# Mutating a minibinder against an Rrf2 family regulator

The target was an Rrf2 family transcriptional regulator from unclassified Elusimicrobiota.

Target sequence: MKITALQEYGMRCLLQLAEREGTKPIQIRTIAEKEGLSADYVGKILMRLRRYGFVKSVRGLNGGYVLSRIPEKISVGEALMSLSEKPVQLKHLKRDLCAQFPGNLKECVHLRACNVRKIWSIIILQVYGNLNRIPLSTLLGDETLVQSNLSEIFSSGNPAAAAPVPAAPPSRGALS

Starting binder: DYYFEWTEEEVIEYVEDYYFVLEQIGDGSSIGNFTDEELEDFARNFYKDINFSDFDSEEEFESYLESRVKEYFINQ

Predicted starting complex, target first:
Amino acid sequence: MKITALQEYGMRCLLQLAEREGTKPIQIRTIAEKEGLSADYVGKILMRLRRYGFVKSVRGLNGGYVLSRIPEKISVGEALMSLSEKPVQLKHLKRDLCAQFPGNLKECVHLRACNVRKIWSIIILQVYGNLNRIPLSTLLGDETLVQSNLSEIFSSGNPAAAAPVPAAPPSRGALS
Amino acid sequence: DYYFEWTEEEVIEYVEDYYFVLEQIGDGSSIGNFTDEELEDFARNFYKDINFSDFDSEEEFESYLESRVKEYFINQ
């Protein structure tokens, strides 16, 4: 799988909000300055994060953005899937993955039964199953602490801090 | 033969979200200039006139809606 710019910068915006959780709302300009990104681009990222339920907008002169829940309840796997260009649900692989492949002259001849799709479902499950074990709060602090916390999660052989239940991506009325 | 369509609520939500971004990016002079009802009225009137088949992609539609929001609320 490809790590996209939207995933990279979206996670950095989430971490800016997580660092300031419990304080006043954070302005777009503040995030943009701290991350070295344009305010317009940060605004579009925050719209997507709000759509998927990770942040809330707060109106008024003292407004801005806040996390929708505490960082301990935000899954890194859920956030990265929601920030991907085309989020994929395992129960909808035909729609979310198979329909996206160019090169079929018409409908895929294996649409009803496909052994290759089983491999893709394993890859997606393994990647996001493991990332869902990482709460956003684990990424707070200095690099040494973060590295230690990540090592404990994956060296224990058991799920560490439980990630929140992944939210389904919002459905847009795109029909095909 | 691909087709996409948004609901009225999805248009309203996008208009509100995008206007909030514009409000926050600006110099502060636009903060509070328009109510939620005014944003919703614009979105509903926009929705009445829209034909989703006129757009080659959802991204093109989003860009069009964004330009209309700017024109109506910011560039008056």

Every structure and outcome here was computed rather than measured.

## Glutamate 13 to alanine

This variant scored about level with the starting binder, which remained the template, the design on which mutations were built. Glu13, in the binder's first helix, had formed a salt bridge with target Arg50. Alanine lost it, suggesting that this ion pair contributed little.

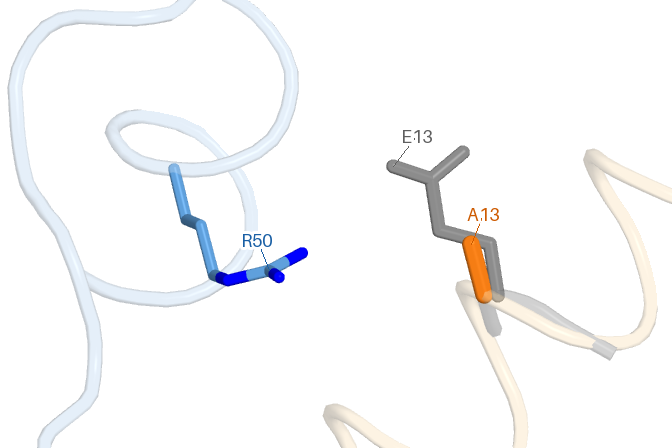
Glutamate 13 to alanine beside target Arg50, with the old side chain gray, the new one orange and the target blue. In every panel, a dashed line is a polar contact in that particular model; the description keeps to bonds found in a majority of the models.

## Tyrosine 3 to arginine

Predicted binding was essentially unchanged, and the mutation was not kept. Neither side chain at this loop position made lasting contact with the target.

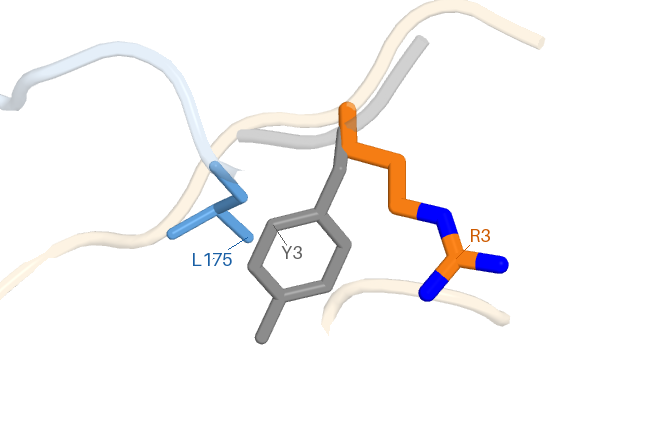
Tyrosine 3 to arginine with target Leu175, the old binder overlaid on the new pose.

## Aspartate 17 to glutamine

The variant roughly matched the template in silico, so aspartate stayed. Both first-helix residues rested against target Met47 and Arg50. Glutamine traded the Arg50 salt bridge for hydrogen bonds to target Arg50 and Ser57, which may have compensated.

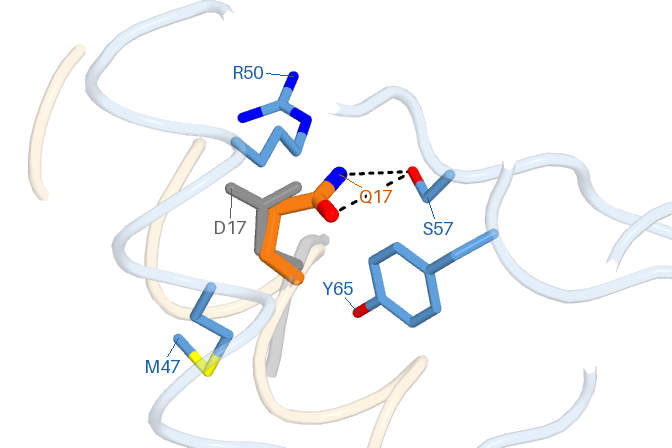
Aspartate 17 to glutamine with target Met47, Arg50, Ser57 and Tyr65.

## Glycine 26 to lysine

This variant scored above the template and replaced it. The loop glycine had only grazed target Arg29, and lysine found no stable partner, so the contacts did not explain the gain.

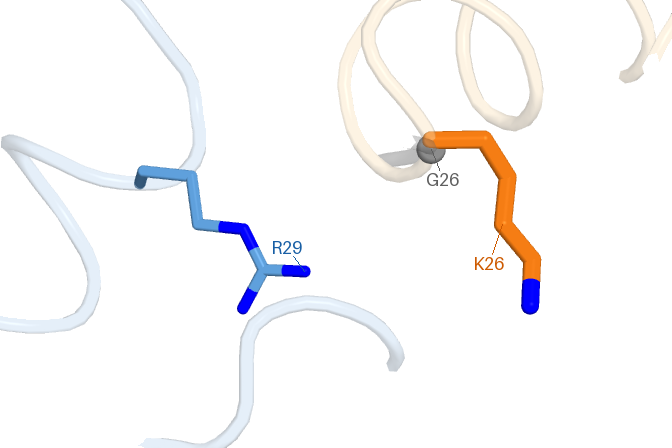
Glycine 26 to lysine near target Arg29.

## Glutamate 13 to glutamine

The mutation was predicted to boost binding and joined Lys26 in the template. Glu13 had by now only brushed target Arg50, whereas glutamine settled against it. The binder also shifted, its Glu58 gaining a salt bridge to target Arg51 and its Glu66 losing packing against target Lys44. Since alanine had been neutral, the benefit probably involved glutamine's fit rather than charge removal alone.

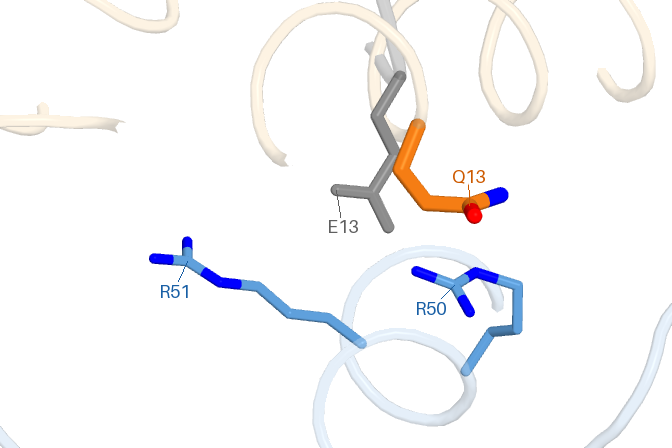
Glutamate 13 to glutamine with target Arg50 and Arg51.

## Glutamine 24 to methionine, isoleucine 25 to tyrosine, aspartate 36 to glutamine and glutamate 59 to lysine

This combination scored far below the template and was dropped. Binder Gln24 and Ile25 had lain against target Ile28, binder Asp36 had paired with target Arg59, and binder Glu59 had sat near the like-charged target Glu85. The variant could not be placed reliably on the target, and no single mutation could be blamed.

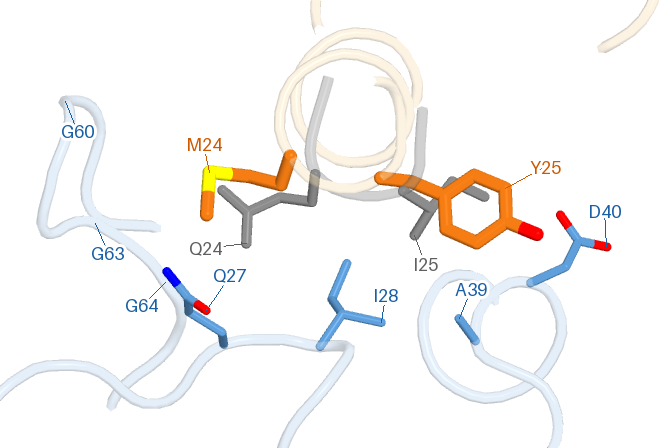
Isoleucine 25 to tyrosine and glutamine 24 to methionine, with target residues including Ile28, Ala39 and Asp40.

## Glutamine 13 to tryptophan

Predicted binding was weaker, and glutamine stayed. Tryptophan reached beyond target Arg50 to Arg51 and Arg172, but the binder moved, and its Ile25 lost a backbone hydrogen bond to target Arg29. Accommodating the bulky ring may have cost more than the new contacts returned.

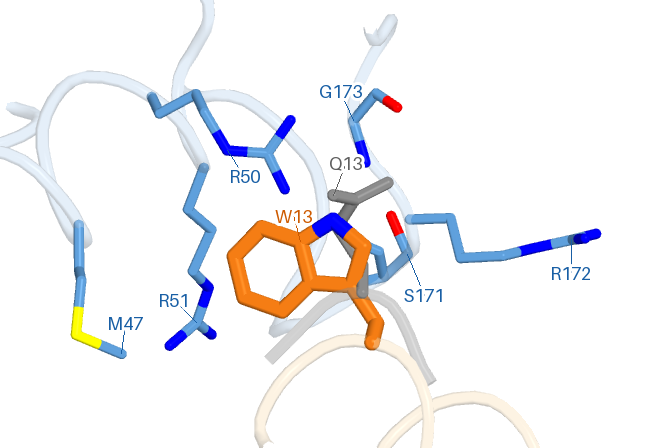
Glutamine 13 to tryptophan with target residues including Arg50, Arg51 and Arg172.

## Tyrosine 18 to valine

The variant underperformed the template in silico and was set aside. Valine still touched target Met47 from the first helix, but binder Tyr14 lost its packing on that methionine, as did binder Ile25 on target Asp40. A short, branched side chain may have supported its neighbors less well than a ring.

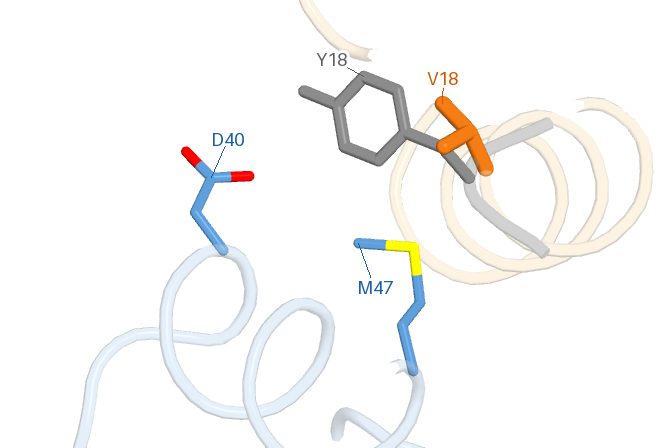
Tyrosine 18 to valine with target Asp40 and Met47.

## Phenylalanine 20 to glycine

This mutation was predicted to diminish binding sharply and was discarded. From the first helix, Phe20 had nestled against target Ser57, Val58, Arg59, Gly64 and Tyr65, a patch of strand and loop. Glycine kept none of these contacts, and new ones in a shifted pose did not make up the loss. Uncovering that patch was the likely cause, though glycine can also destabilize helices.

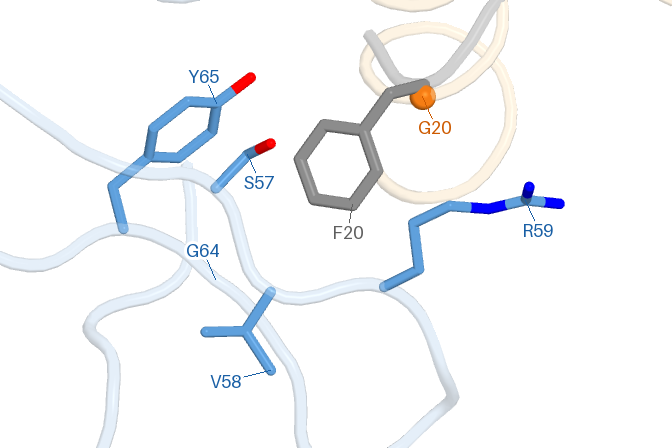
Phenylalanine 20 to glycine with target Ser57, Val58, Arg59, Gly64 and Tyr65.

## Tyrosine 18 to histidine

Histidine scored about even with tyrosine, leaving the template as it was. It preserved the contact with target Met47, while a shift brought binder Trp6 and Glu10 against target Arg172. Set beside valine's result, this suggested that a flat ring suited position 18.

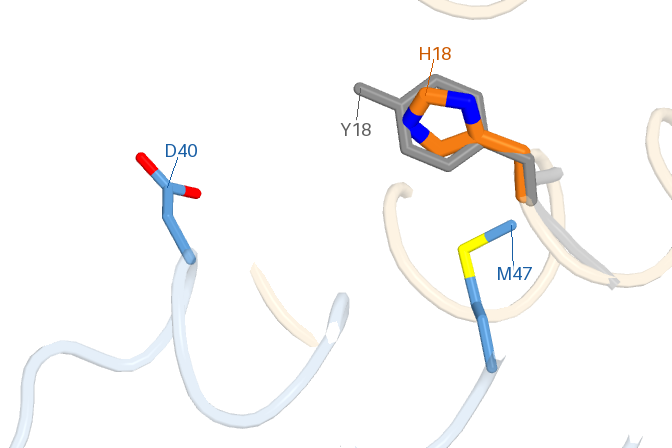
Tyrosine 18 to histidine with target Asp40 and Met47.

## Aspartate 17 to glutamate

This variant scored below the template and was not kept. Glutamate retained the packing against target Met47 and Arg50 and the salt bridge, but binder Gln13 lost its contact with Arg50. Length alone seemed an unlikely cause, since the similarly sized glutamine had been tolerated earlier. The repositioned charge may have drawn Arg50 away from Gln13.

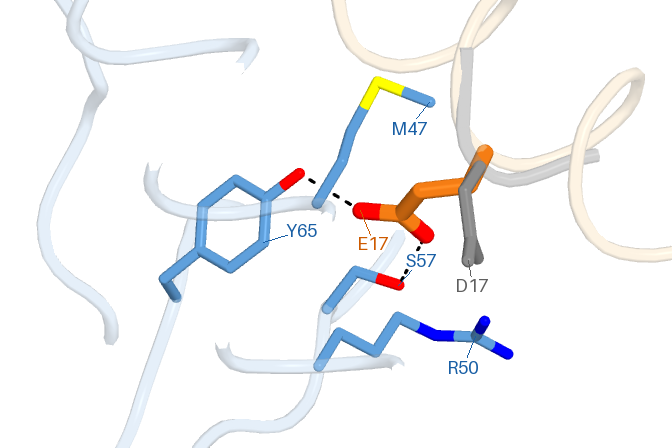
Aspartate 17 to glutamate with target Met47, Arg50, Ser57 and Tyr65.

## Tyrosine 2 to phenylalanine, glutamine 13 to arginine, phenylalanine 20 to asparagine and aspartate 27 to threonine

Together these mutations underperformed in silico, and none was retained. Binder Asn20 offered a hydrogen bond to target Arg59 in place of the ring's broad packing, and binder Arg13 put a positive charge near target Arg50. In the binder's loops, position 2 lost touch with target Ala99 and position 27 stayed unengaged. The pose shifted too. Lost packing and charge repulsion were plausible causes, but neither was isolated.

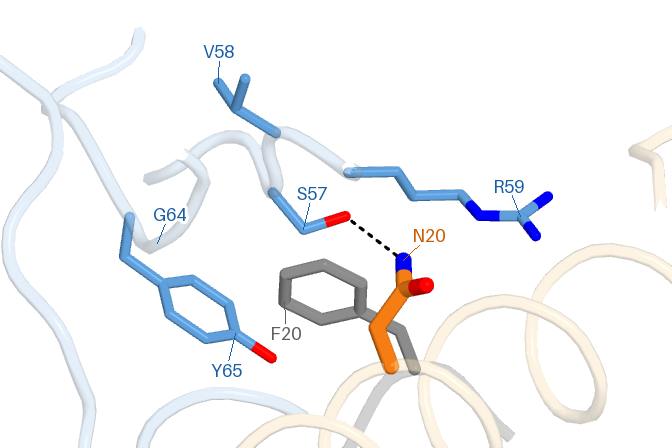
Phenylalanine 20 to asparagine with target Ser57, Val58, Arg59, Gly64 and Tyr65.

## Valine 21 to serine

Predicted binding was much weaker, so valine remained. This first-helix residue had fitted against target Ile28, Gly43 and Met47. Serine only skimmed the area and the binder shifted, consistent with a small polar group serving a greasy surface poorly.

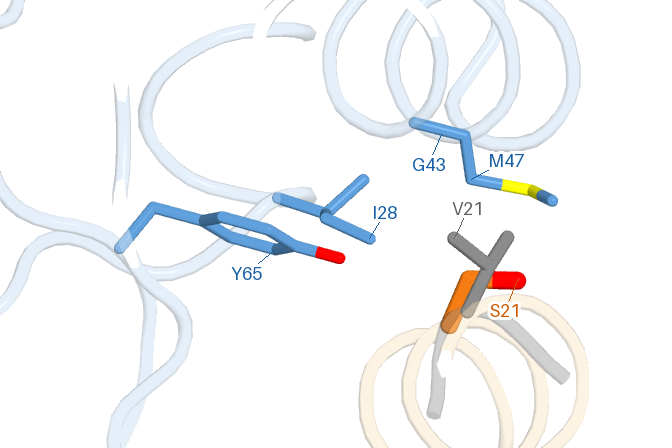
Valine 21 to serine with target Ile28, Gly43, Met47 and Tyr65.

## Valine 21 to isoleucine

The variant scored far below the template and was dropped. Isoleucine met the same target residues as valine, so the contacts gave no explanation. One possibility was that the close approach to target Gly43 left no room for an extra carbon.

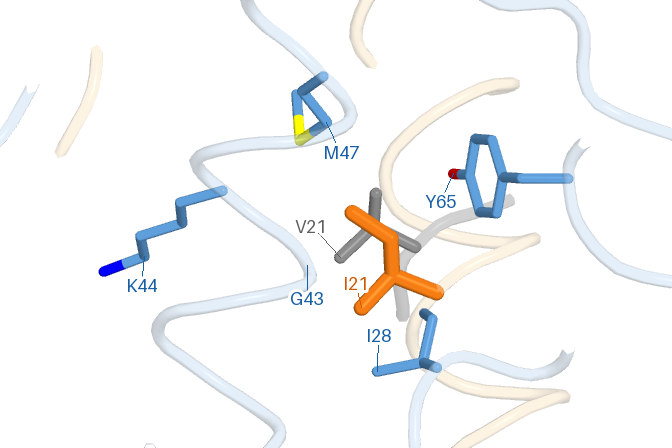
Valine 21 to isoleucine with target Ile28, Gly43, Lys44, Met47 and Tyr65.

## Isoleucine 25 to glutamine

Glutamine was predicted to diminish binding and was not adopted. At the end of the first helix, Ile25 had leaned on target Ile28, Ala39 and Asp40 and made a backbone hydrogen bond to Arg29. Glutamine replaced all this with a hydrogen bond to Asp40, apparently a poor exchange for nonpolar packing.

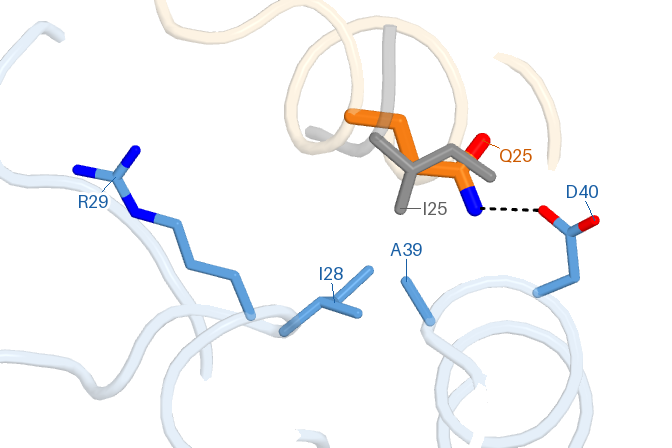
Isoleucine 25 to glutamine with target Ile28, Arg29, Ala39 and Asp40.

## Glutamate 58 to alanine

Predicted binding hardly moved, and the template stood. Alanine removed a salt bridge between the binder's third helix and target Arg51, implying that this pairing was dispensable.

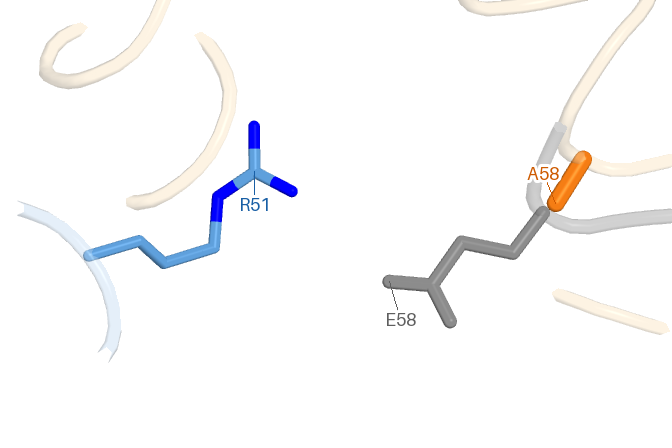
Glutamate 58 to alanine beside target Arg51.

## Tyrosine 2 to aspartate, lysine 26 to leucine, glutamate 66 to aspartate and lysine 70 to arginine

This variant outperformed the template in silico and took its place. In the binder's loops, Asp2 touched target Ala99 more lightly than tyrosine had, and Leu26 grazed target Arg29, as Lys26 did in the template. In the third helix, Asp66 preserved the salt bridge to target Lys44, and Arg70 came just within reach of target Asp40. Binder Tyr14 gained a hydrogen bond to target Lys44, which may have helped, but no mutation could be credited individually.

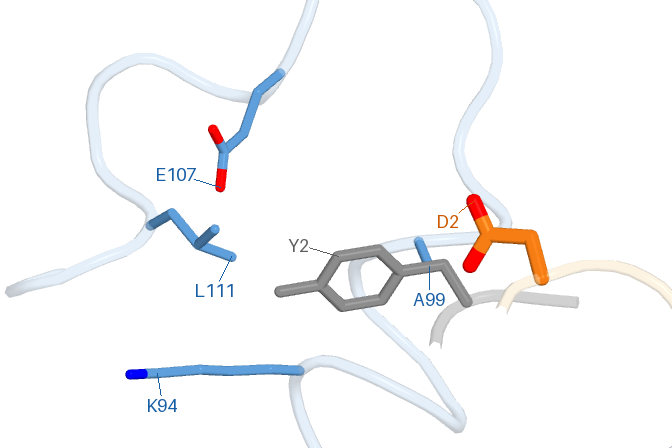
Tyrosine 2 to aspartate with target Lys94, Ala99, Glu107 and Leu111.

## Phenylalanine 55 to tyrosine

The variant scored on a par with the template and was not carried forward. Neither ring engaged the target steadily from this loop, so the added hydroxyl had no evident role at the interface.

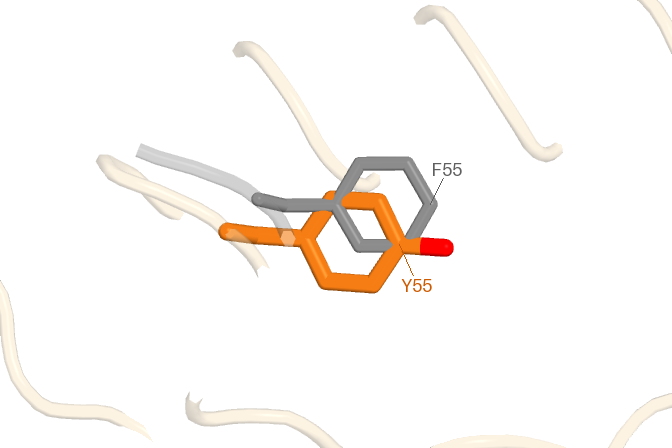
Phenylalanine 55 to tyrosine, with no target residue close enough to draw.

## The resulting binder

The best design carried Asp2, Gln13, Leu26, Asp66 and Arg70. It scored far above the starting binder, and its interface was modelled with confidence.

Final sequence: DDYFEWTEEEVIQYVEDYYFVLEQILDGSSIGNFTDEELEDFARNFYKDINFSDFDSEEEFESYLDSRVREYFINQ

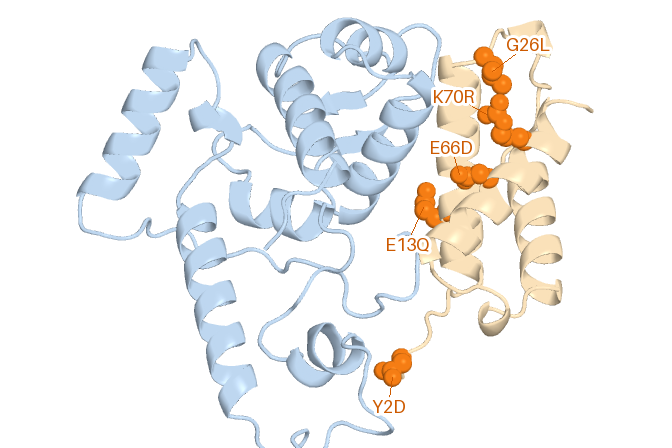
The final complex, with the target pale blue, the binder pale orange and side chains that differ from the start as orange spheres.

## What the predictions favored

The binder's first helix carried most of the modelled interface. The predictions favored a large aromatic side chain at 20 against the target patch around Val58 and Tyr65, valine at 21 against target Ile28, Gly43 and Met47, and a hydrophobic residue such as isoleucine at 25. A ring at 18, tyrosine or histidine, suited target Met47.

Around target Arg50, they preferred glutamine at binder position 13 and aspartate at 17, where glutamine was also tolerated in the starting design. Binder Tyr14 and Asp66 engaged target Lys44, and binder Asp36 paired with target Arg59, though none was tested alone. Salt bridges from binder positions 13 and 58 appeared optional, and lysine was favored over glycine at 26, with leucine tested only in combination.

The changes to avoid, by these predictions, were removing the ring at 18 or 20, replacing Val21 with serine or even isoleucine, and placing glutamine at 25, glutamate at 17 or tryptophan at 13.